# Swapping residues in a minibinder against a glycosyltransferase

The target was a glycosyltransferase family 1 protein from Confluentibacter flavum.

Target sequence: MQWDSYKTGQWNKQVYGMKSKSFNEFLNLPESTNEKFELALGSASAPKSKMENLGWYICDPLQITKTPQSYKDYILASKGEWSIAKHGYVISNSGWFSERSTAYLASSKPVVVQETGFSEIFNTGRGLFGFKKMEDLPDVFSEINNNYTKHCSWAKEICNQYFNYNSVLTDLLDNI

Starting binder sequence: MIDKDPDEMANKKSARKFIKYLLDKGKNATVEEVRFLGRILKEMKKKGIKIKKSKLLDSGQEFNIEIYLLNLLYFFYN

Predicted starting complex, target first:
């Protein structure tokens, strides 16, 4: 496990797969920044050595998700989350927002995720960031680095504002 | 409530009653109770019982409610 790294939040086939057009645009991300990025790759067919040669850190998703505590420890050891969305969710402006990202927000970790239209629903720019292109990321990482403790606190505030227990259940109750 | 069959609870009236129960419990809700809600919602979907769109439910995944709540119980309140 690479301490103080951004975690992709995509542990199965989307991150390394030949099926993810969005990920191919970001293959060189570790080389293009001073940040560290970690992938959880569980398939023996995954191109592990290719990804490591591009600067990615590789870990075993089975060890990370073995227990709720091991998952919590993994998130707490991270700098934050960086991840992409399925190409279809991006081009359709679906508003998709991963449940994995709520775990990072709840743990006071900044979240940097590919835009799907969720920024029309959730406030971004503090603790939660959207991006569209590789070129968007240097400013985002610089802002986080310059104000890291604040973005950690703001991440938890975003979680409490939009994903708190009462709000989630009340929303569900109003729409059943 | 959680000792009942989720299929018996998979209707709007029973689901609303259980959601109000969970609202009353607040942070004292158990993992088992939250998972039971997830089962109820899954059975409602199998029966074709529709849940209206909302800001959170328009994020495309009504099944994410269980995971959202579990994330809060595991990470935010602990």
């Amino acid at each position: 496990m690479q301490w103080d790294s951004y975690k992709t939040g995509q542990w199965n086939k989307q991150v390394y797969g030949m099926k993810s057009k969005s990920f191919n645009e970001f293959l060189n991300l570790p080389e293009s920044t001073n940040e560290k990025f970690e992938l959880a790759l569980g398939s023996a067919s995954a191109p592990k050595s290719k990804m490591e040669n591009l600067g990615w850190y590789i870990c075993d998703p089975l060890q990370i998700t073995k227990t709720p505590q091991s998952y919590k420890d993994y998130i707490l050891a991270s700098k934050g989350e960086w991840s992409i969305a399925k190409h279809g969710y991006v081009i359709s402006n679906s508003g998709w927002f991963s449940e994995r990202s709520t775990a990072y927000l709840a743990s006071s970790k900044p979240v940097v995720v590919q835009e799907t239209g969720f920024s029309e629903i959730f406030n971004t720019g503090r603790g939660l960031f959207g991006f569209k292109k590789m070129e968007d990321l240097p400013d985002v990482f610089s802002e986080i680095n310059n104000n890291y403790t604040k973005h950690c606190s703001w991440a938890k505030e975003i979680c409490n504002q939009y994903f708190n227990y009462n709000s989630v259940l009340t929303d569900l109750l109003d729409n059943i | 409530m959680i000792d009942k069959d989720p299929d018996e609870m998979a209707n709007k009236k029973s689901a609303r009653k259980f959601i109000k129960y969970l609202l009353d419990k607040g942070k004292n809700a158990t993992v088992e109770e939250v998972r039971f809600l997830g089962r109820i919602l899954k059975e409602m979907k199998k029966k074709g019982i529709k849940i209206k769109k909302s800001k959170l439910l328009d994020s495309g995944q009504e099944f994410n409610i269980e995971i959202y709540l579990l994330n809060l119980l595991y990470f935010f309140y602990n």

Every structure and binding outcome here was predicted by computer, not measured.

## 1. L22V, A29G and K55M

In the starting binder, Leu22 hydrogen-bonded through its backbone to target Tyr165, Ala29 rested against that tyrosine, and Lys55 touched target Ile121. Following these swaps, the complex showed impaired predicted binding.

Met55 still reached Ile121, but Val22 only grazed Tyr165 and Gly29 lost contact, so a looser hold on the tyrosine may explain the drop. The starting design remained the parent sequence.

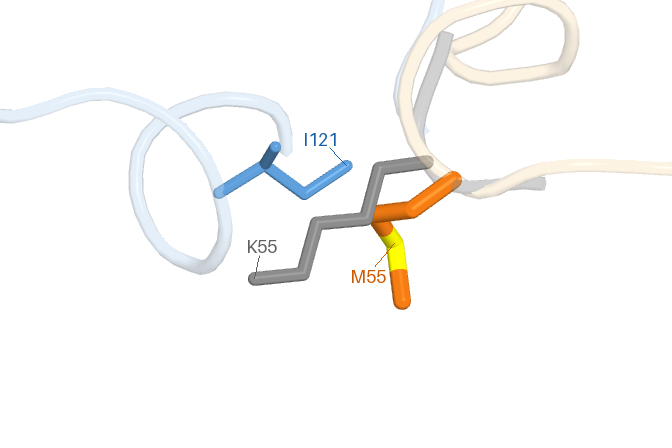
K55M beside target Ile121, with the old side chain gray, the new one orange and the target blue. Throughout, dashed lines are the polar contacts of just the one model drawn; some don't hold up in repeat predictions, and the text doesn't count them.

## 2. D58F and Q61V

Binder Asp58 had no stable partner, while the loop residue Gln61 lay against target Trp96. Together, the swaps were predicted to be roughly binding-neutral.

Neither new side chain settled on the target, suggesting that the Trp96 contact was dispensable here. Neither swap was kept.

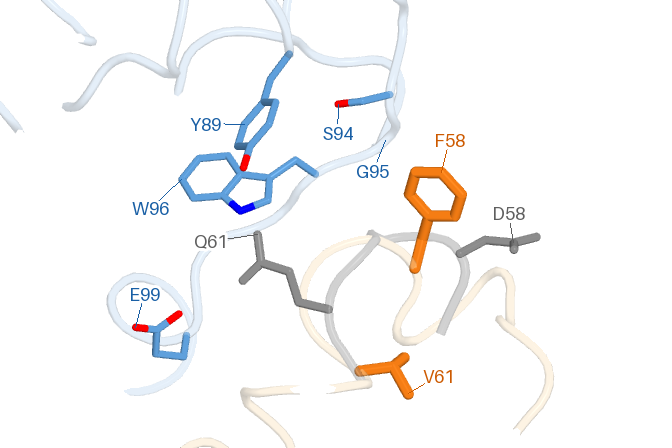
Q61V and D58F near target Tyr89, Gly95 and Trp96.

## 3. D58K

This mutant reversed the charge of the binder's unengaged Asp58, in helix 3. With D58K made, the binder was expected to bind about equally well.

Lys58 reached target Gly95, apparently adding little, and the parent sequence stood.

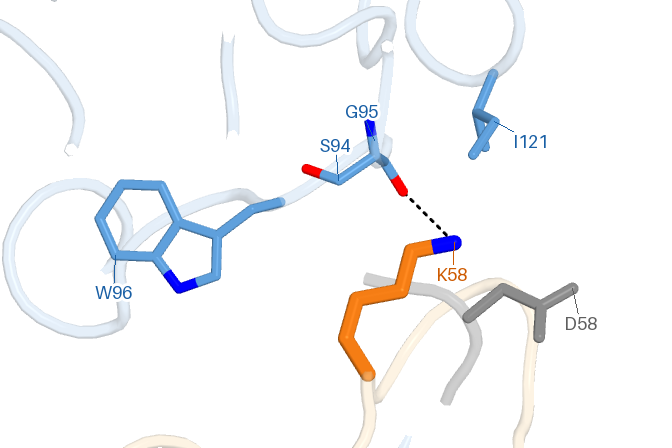
D58K near target Ser94, Gly95 and Trp96.

## 4. G26F, K52L and K55W

Binder Gly26 skimmed target Tyr165, Lys52 shared a backbone hydrogen bond with target Asn175, and Lys55 touched target Ile121. Following the swaps, the modelled complex showed severely impaired binding.

The mutant could not be placed reliably, so contacts offered no explanation. The bulky rings may have been hard to accommodate.

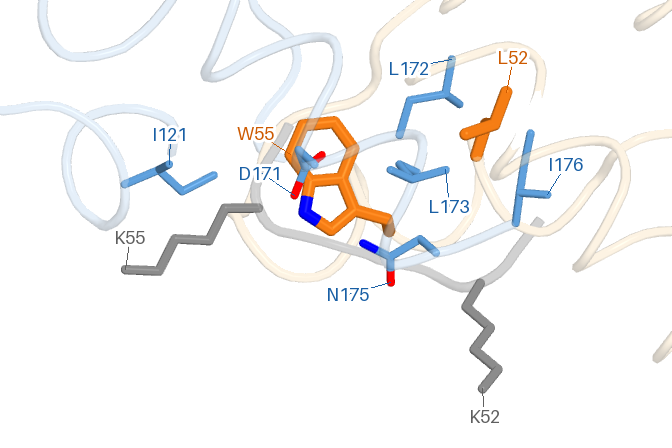
K55W and K52L laid onto the parent's pose, near target Ile121 and Asn175.

## 5. F75E

Phe75, in binder helix 4, nestled among target Tyr71, Lys72, Ile75, Ala103 and Ala106. F75E was a predicted loss for binding.

Glu75 formed a salt bridge with Lys72 and still touched Ala106. Pairing charges probably could not make up for removing a ring from this largely hydrophobic pocket.

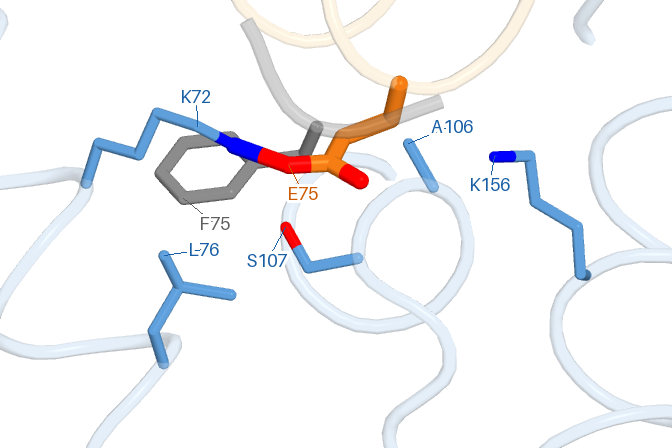
F75E near target Lys72 and Ala106, with the parent laid onto the new pose.

## 6. I19T, K55D and Y68I

Ile19, in binder helix 1, met target Leu169, Leu172 and Leu173. Binder Lys55 touched target Ile121, and binder Tyr68 lay against target Glu99 and Thr102. With these swaps made, the binder was expected to bind far worse.

No trustworthy arrangement emerged. Small, polar threonine plausibly suited the leucine patch poorly, but no swap could be singled out.

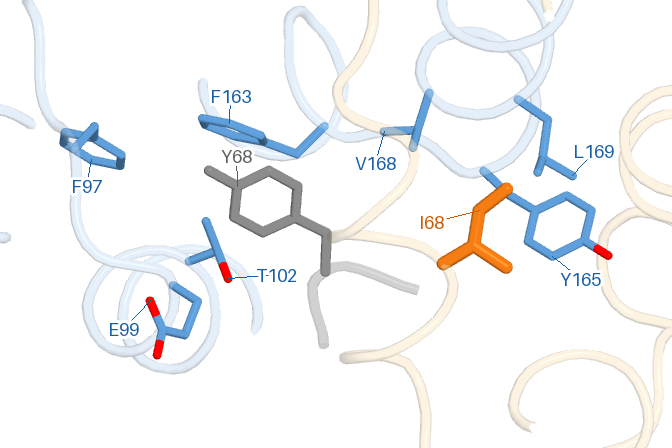
Y68I laid onto the parent's pose, near target Glu99, Thr102 and Phe163.

## 7. L56P, Y68F and L72I

Binder Leu56 touched target Phe122, Phe163 and Asp171. On helix 4, Tyr68 met target Glu99 and Thr102, and Leu72 met target Phe163 and Asn164. Following the swaps, the complex showed improved predicted binding.

Phe68 kept the tyrosine's partners and added Phe163, Ile72 sat against target Phe163 and Tyr165, and Pro56 had no lasting contact. A snugger nonpolar fit around Phe163 may have helped, though the swaps were not tested separately. This mutant became the parent sequence.

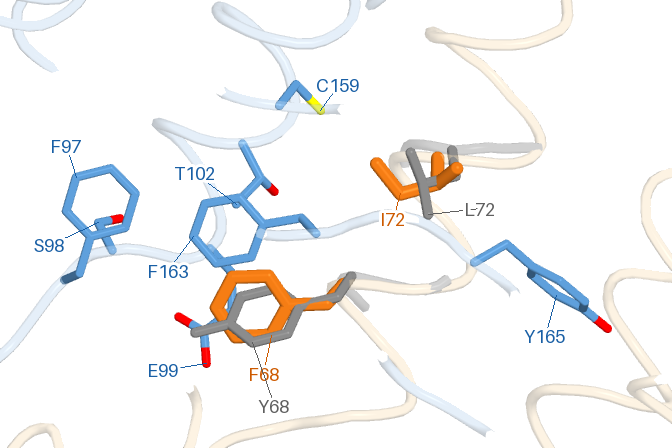
Y68F and L72I near target Thr102, Phe163 and Tyr165.

## 8. G60I and L73H

Gly60, in a binder loop, had no regular partner, while Leu73 leaned on target Tyr165. The pair of swaps was a computed gain for binding.

Ile60 reached target Glu99 and Phe163, and His73 stayed on Tyr165. Nearby, binder Ser59 gained a backbone hydrogen bond with target Phe97, and binder Leu57 met target Leu172. The loop may have seated better, although either swap could have been responsible. Both were carried forward.

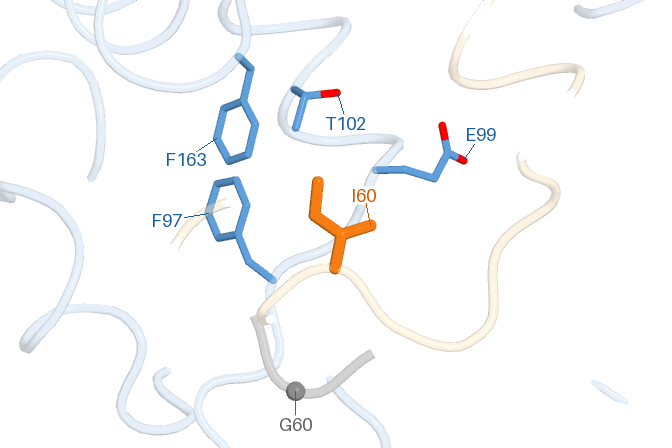
G60I near target Phe97, Glu99 and Phe163, with the previous parent laid onto the new pose.

## 9. K12V and F68Q

Binder Lys12 touched target Ile176, and binder Phe68 covered target Glu99 and Thr102. With both swaps made, the binder was predicted to bind worse.

Val12 hardly reached Ile176, while Gln68 hydrogen-bonded to Thr102 and touched target Val168. The shorter side chain at 12, the missing ring at 68, or both may have outweighed that new bond.

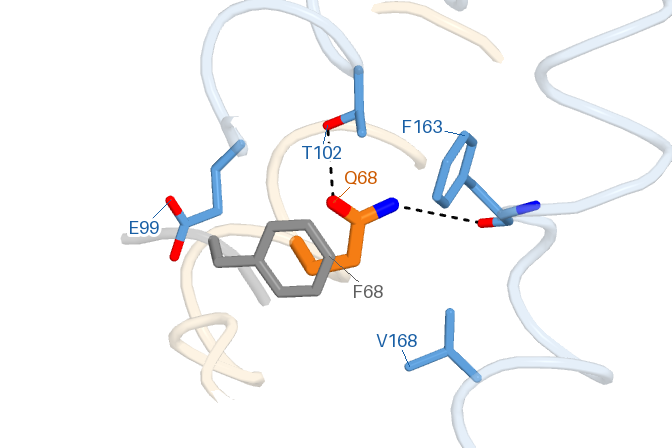
F68Q near target Glu99, Thr102 and Val168.

## 10. S59P and F75E

Binder Ser59 bonded to the backbone of target Phe97 and touched Phe122, while binder Phe75 occupied its pocket. Following the swaps, the complex showed greatly impaired predicted binding.

Pro59 came away from the target, and Glu75 only brushed target Lys72. Proline cannot donate a backbone hydrogen bond, which may have compounded the cost seen earlier for F75E alone.

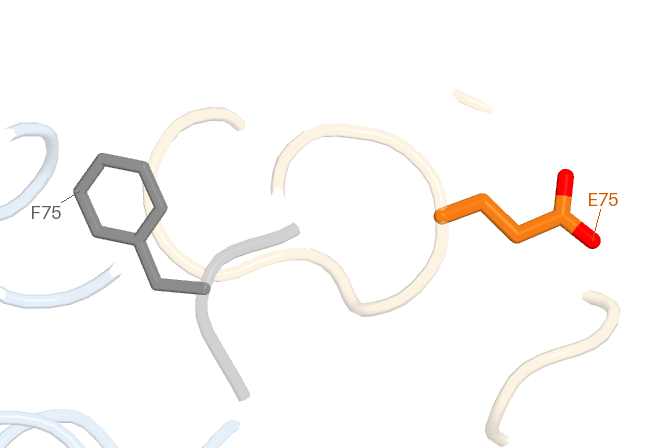
F75E with the parent laid onto the new pose and no target residue close enough to draw.

## 11. I51A, I60V and Y74H

In the binder's loops, Ile51 touched target Ile176, and Ile60 touched target Glu99 and Phe163. Binder Tyr74 lay along target Pro68, Gln69 and Lys72, hydrogen-bonding to Gln69. These swaps were a loss for modelled binding.

Ala51 touched target Asn175 instead, Val60 lost Phe163, and His74 merely grazed Lys72. All the side chains had shrunk, so thinner packing was a likely cause.

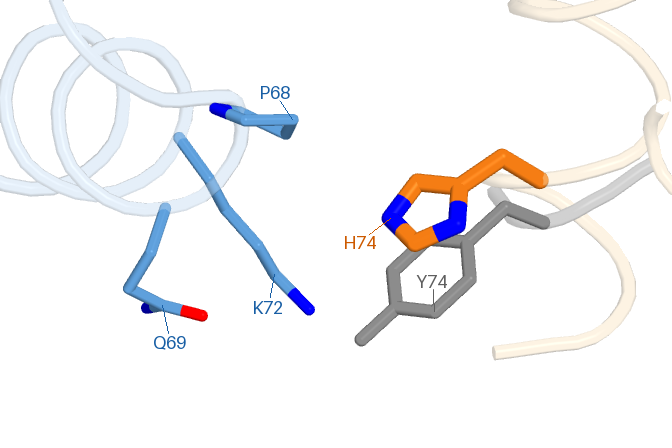
Y74H near target Pro68, Gln69 and Lys72.

## 12. F75A

Binder Phe75 sat against target Lys72, Ile75, Ala103 and Ala106. With F75A made, the binder was expected to bind worse.

Ala75 reached only Ala106. Since alanine and glutamate both fell short, the pocket probably favored hydrophobic bulk.

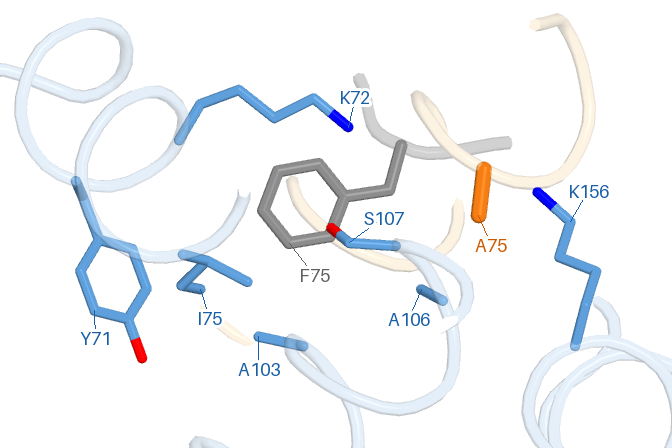
F75A near target Lys72, Ile75, Ala103 and Ala106.

## 13. L57Q

Leu57, in binder helix 3, rested on target Val168 and Leu172. Following L57Q, the computed complex showed impaired binding.

Gln57 left those partners for faint contacts around target Gly95 and Phe122, and binder Ser59 lost its backbone bond to target Phe97. The leucine had probably anchored this stretch in a way a polar amide could not.

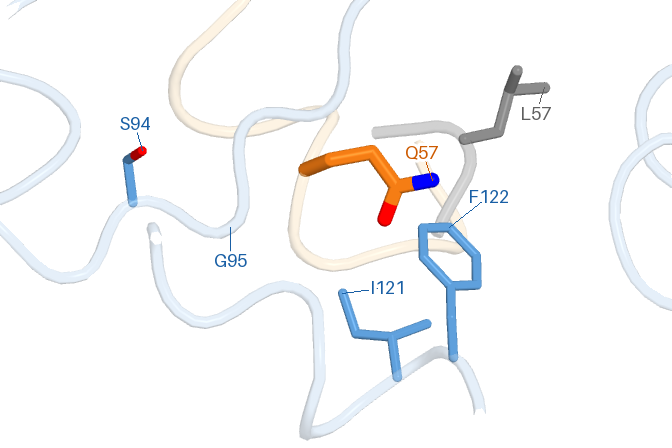
L57Q near target Gly95, Ile121 and Phe122, with the parent laid onto the new pose.

## 14. F76Q

Phe76, near the end of binder helix 4, lay against target Asn164 and Tyr165. F76Q was about binding-neutral in the prediction.

Gln76 stayed against Tyr165 and hydrogen-bonded to its backbone and to Asn164, perhaps compensating for the missing ring. The swap was not kept.

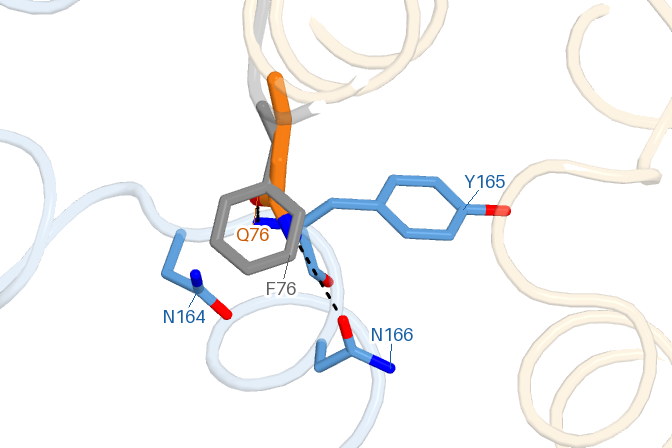
F76Q near target Asn164, Tyr165 and Asn166.

## 15. I60G and I72H

Binder Ile60 touched target Glu99 and Phe163, and binder Ile72 touched target Tyr165 and Val168. With these swaps made, the binder was predicted to bind worse.

Gly60 lost contact. His72 met target Phe163, Asn164 and Tyr165 and bonded to the tyrosine's backbone, but left Val168. Lost hydrophobic packing at either position could explain the result.

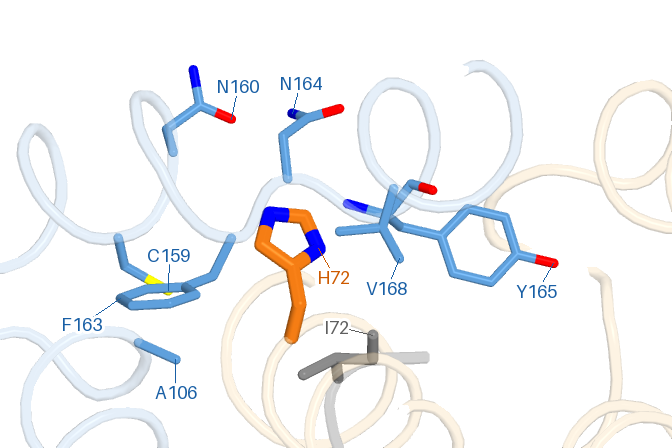
I72H near target Phe163, Asn164 and Tyr165.

## 16. I67M

Ile67, in binder helix 4, had no persistent target contact in the parent sequence. Following I67M, the complex showed improved predicted binding.

Met67 lay against target Glu99, and binder Asn71 regained a hydrogen bond to that residue's backbone. The longer, flexible methionine probably spanned a gap that branched isoleucine left open. The swap was kept.

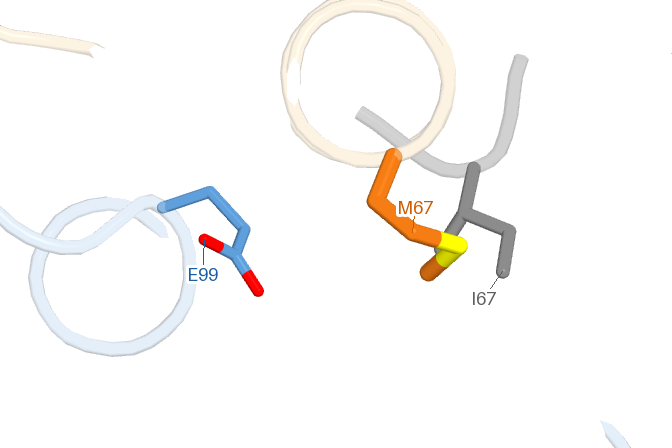
I67M beside target Glu99.

## What this target wanted from a binder

The best design carried L56P, G60I, I67M, Y68F, L72I and L73H. It was predicted to bind far better than the start, with a confidently modelled interface.

Final sequence: MIDKDPDEMANKKSARKFIKYLLDKGKNATVEEVRFLGRILKEMKKKGIKIKKSKPLDSIQEFNIEMFLLNIHYFFYN

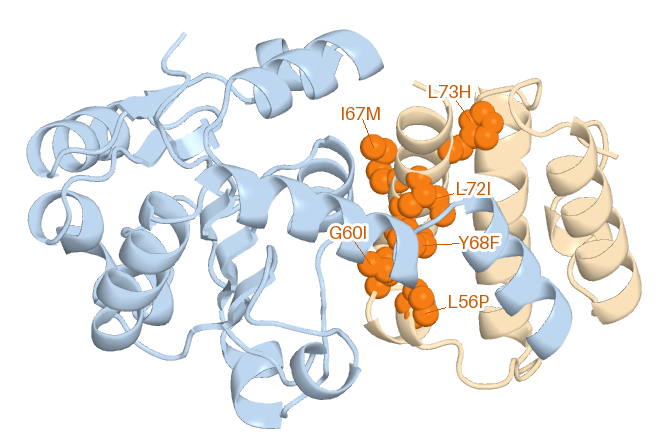
The final complex, with the target pale blue, the binder pale orange and the changed side chains as orange spheres.

The predictions favored hydrophobic side chains along binder helix 4: a large ring at 75 for the pocket by target Ile75 and Ala106, methionine at 67 to reach target Glu99, and Phe68 and Ile72 around target Phe163. Binder Ile19 and Leu57 supplied aliphatic cover for the target's leucine patch around Leu172, while binder Lys52 and Ser59 made backbone hydrogen bonds to target Asn175 and Phe97, respectively.

Single swaps supported Leu57, Met67 and Phe75 most directly. The others were changed only in combination, including Ile60, which arrived with a gain but was not among the final interface contacts.

Binder position 58 tolerated varied chemistry, and 76 accepted glutamine. The predictions argued against shrinking or charging Phe75, making Leu57 polar and, less certainly, putting proline at 59. Mutants that traded hydrophobic packing for a new hydrogen bond or salt bridge at best broke even.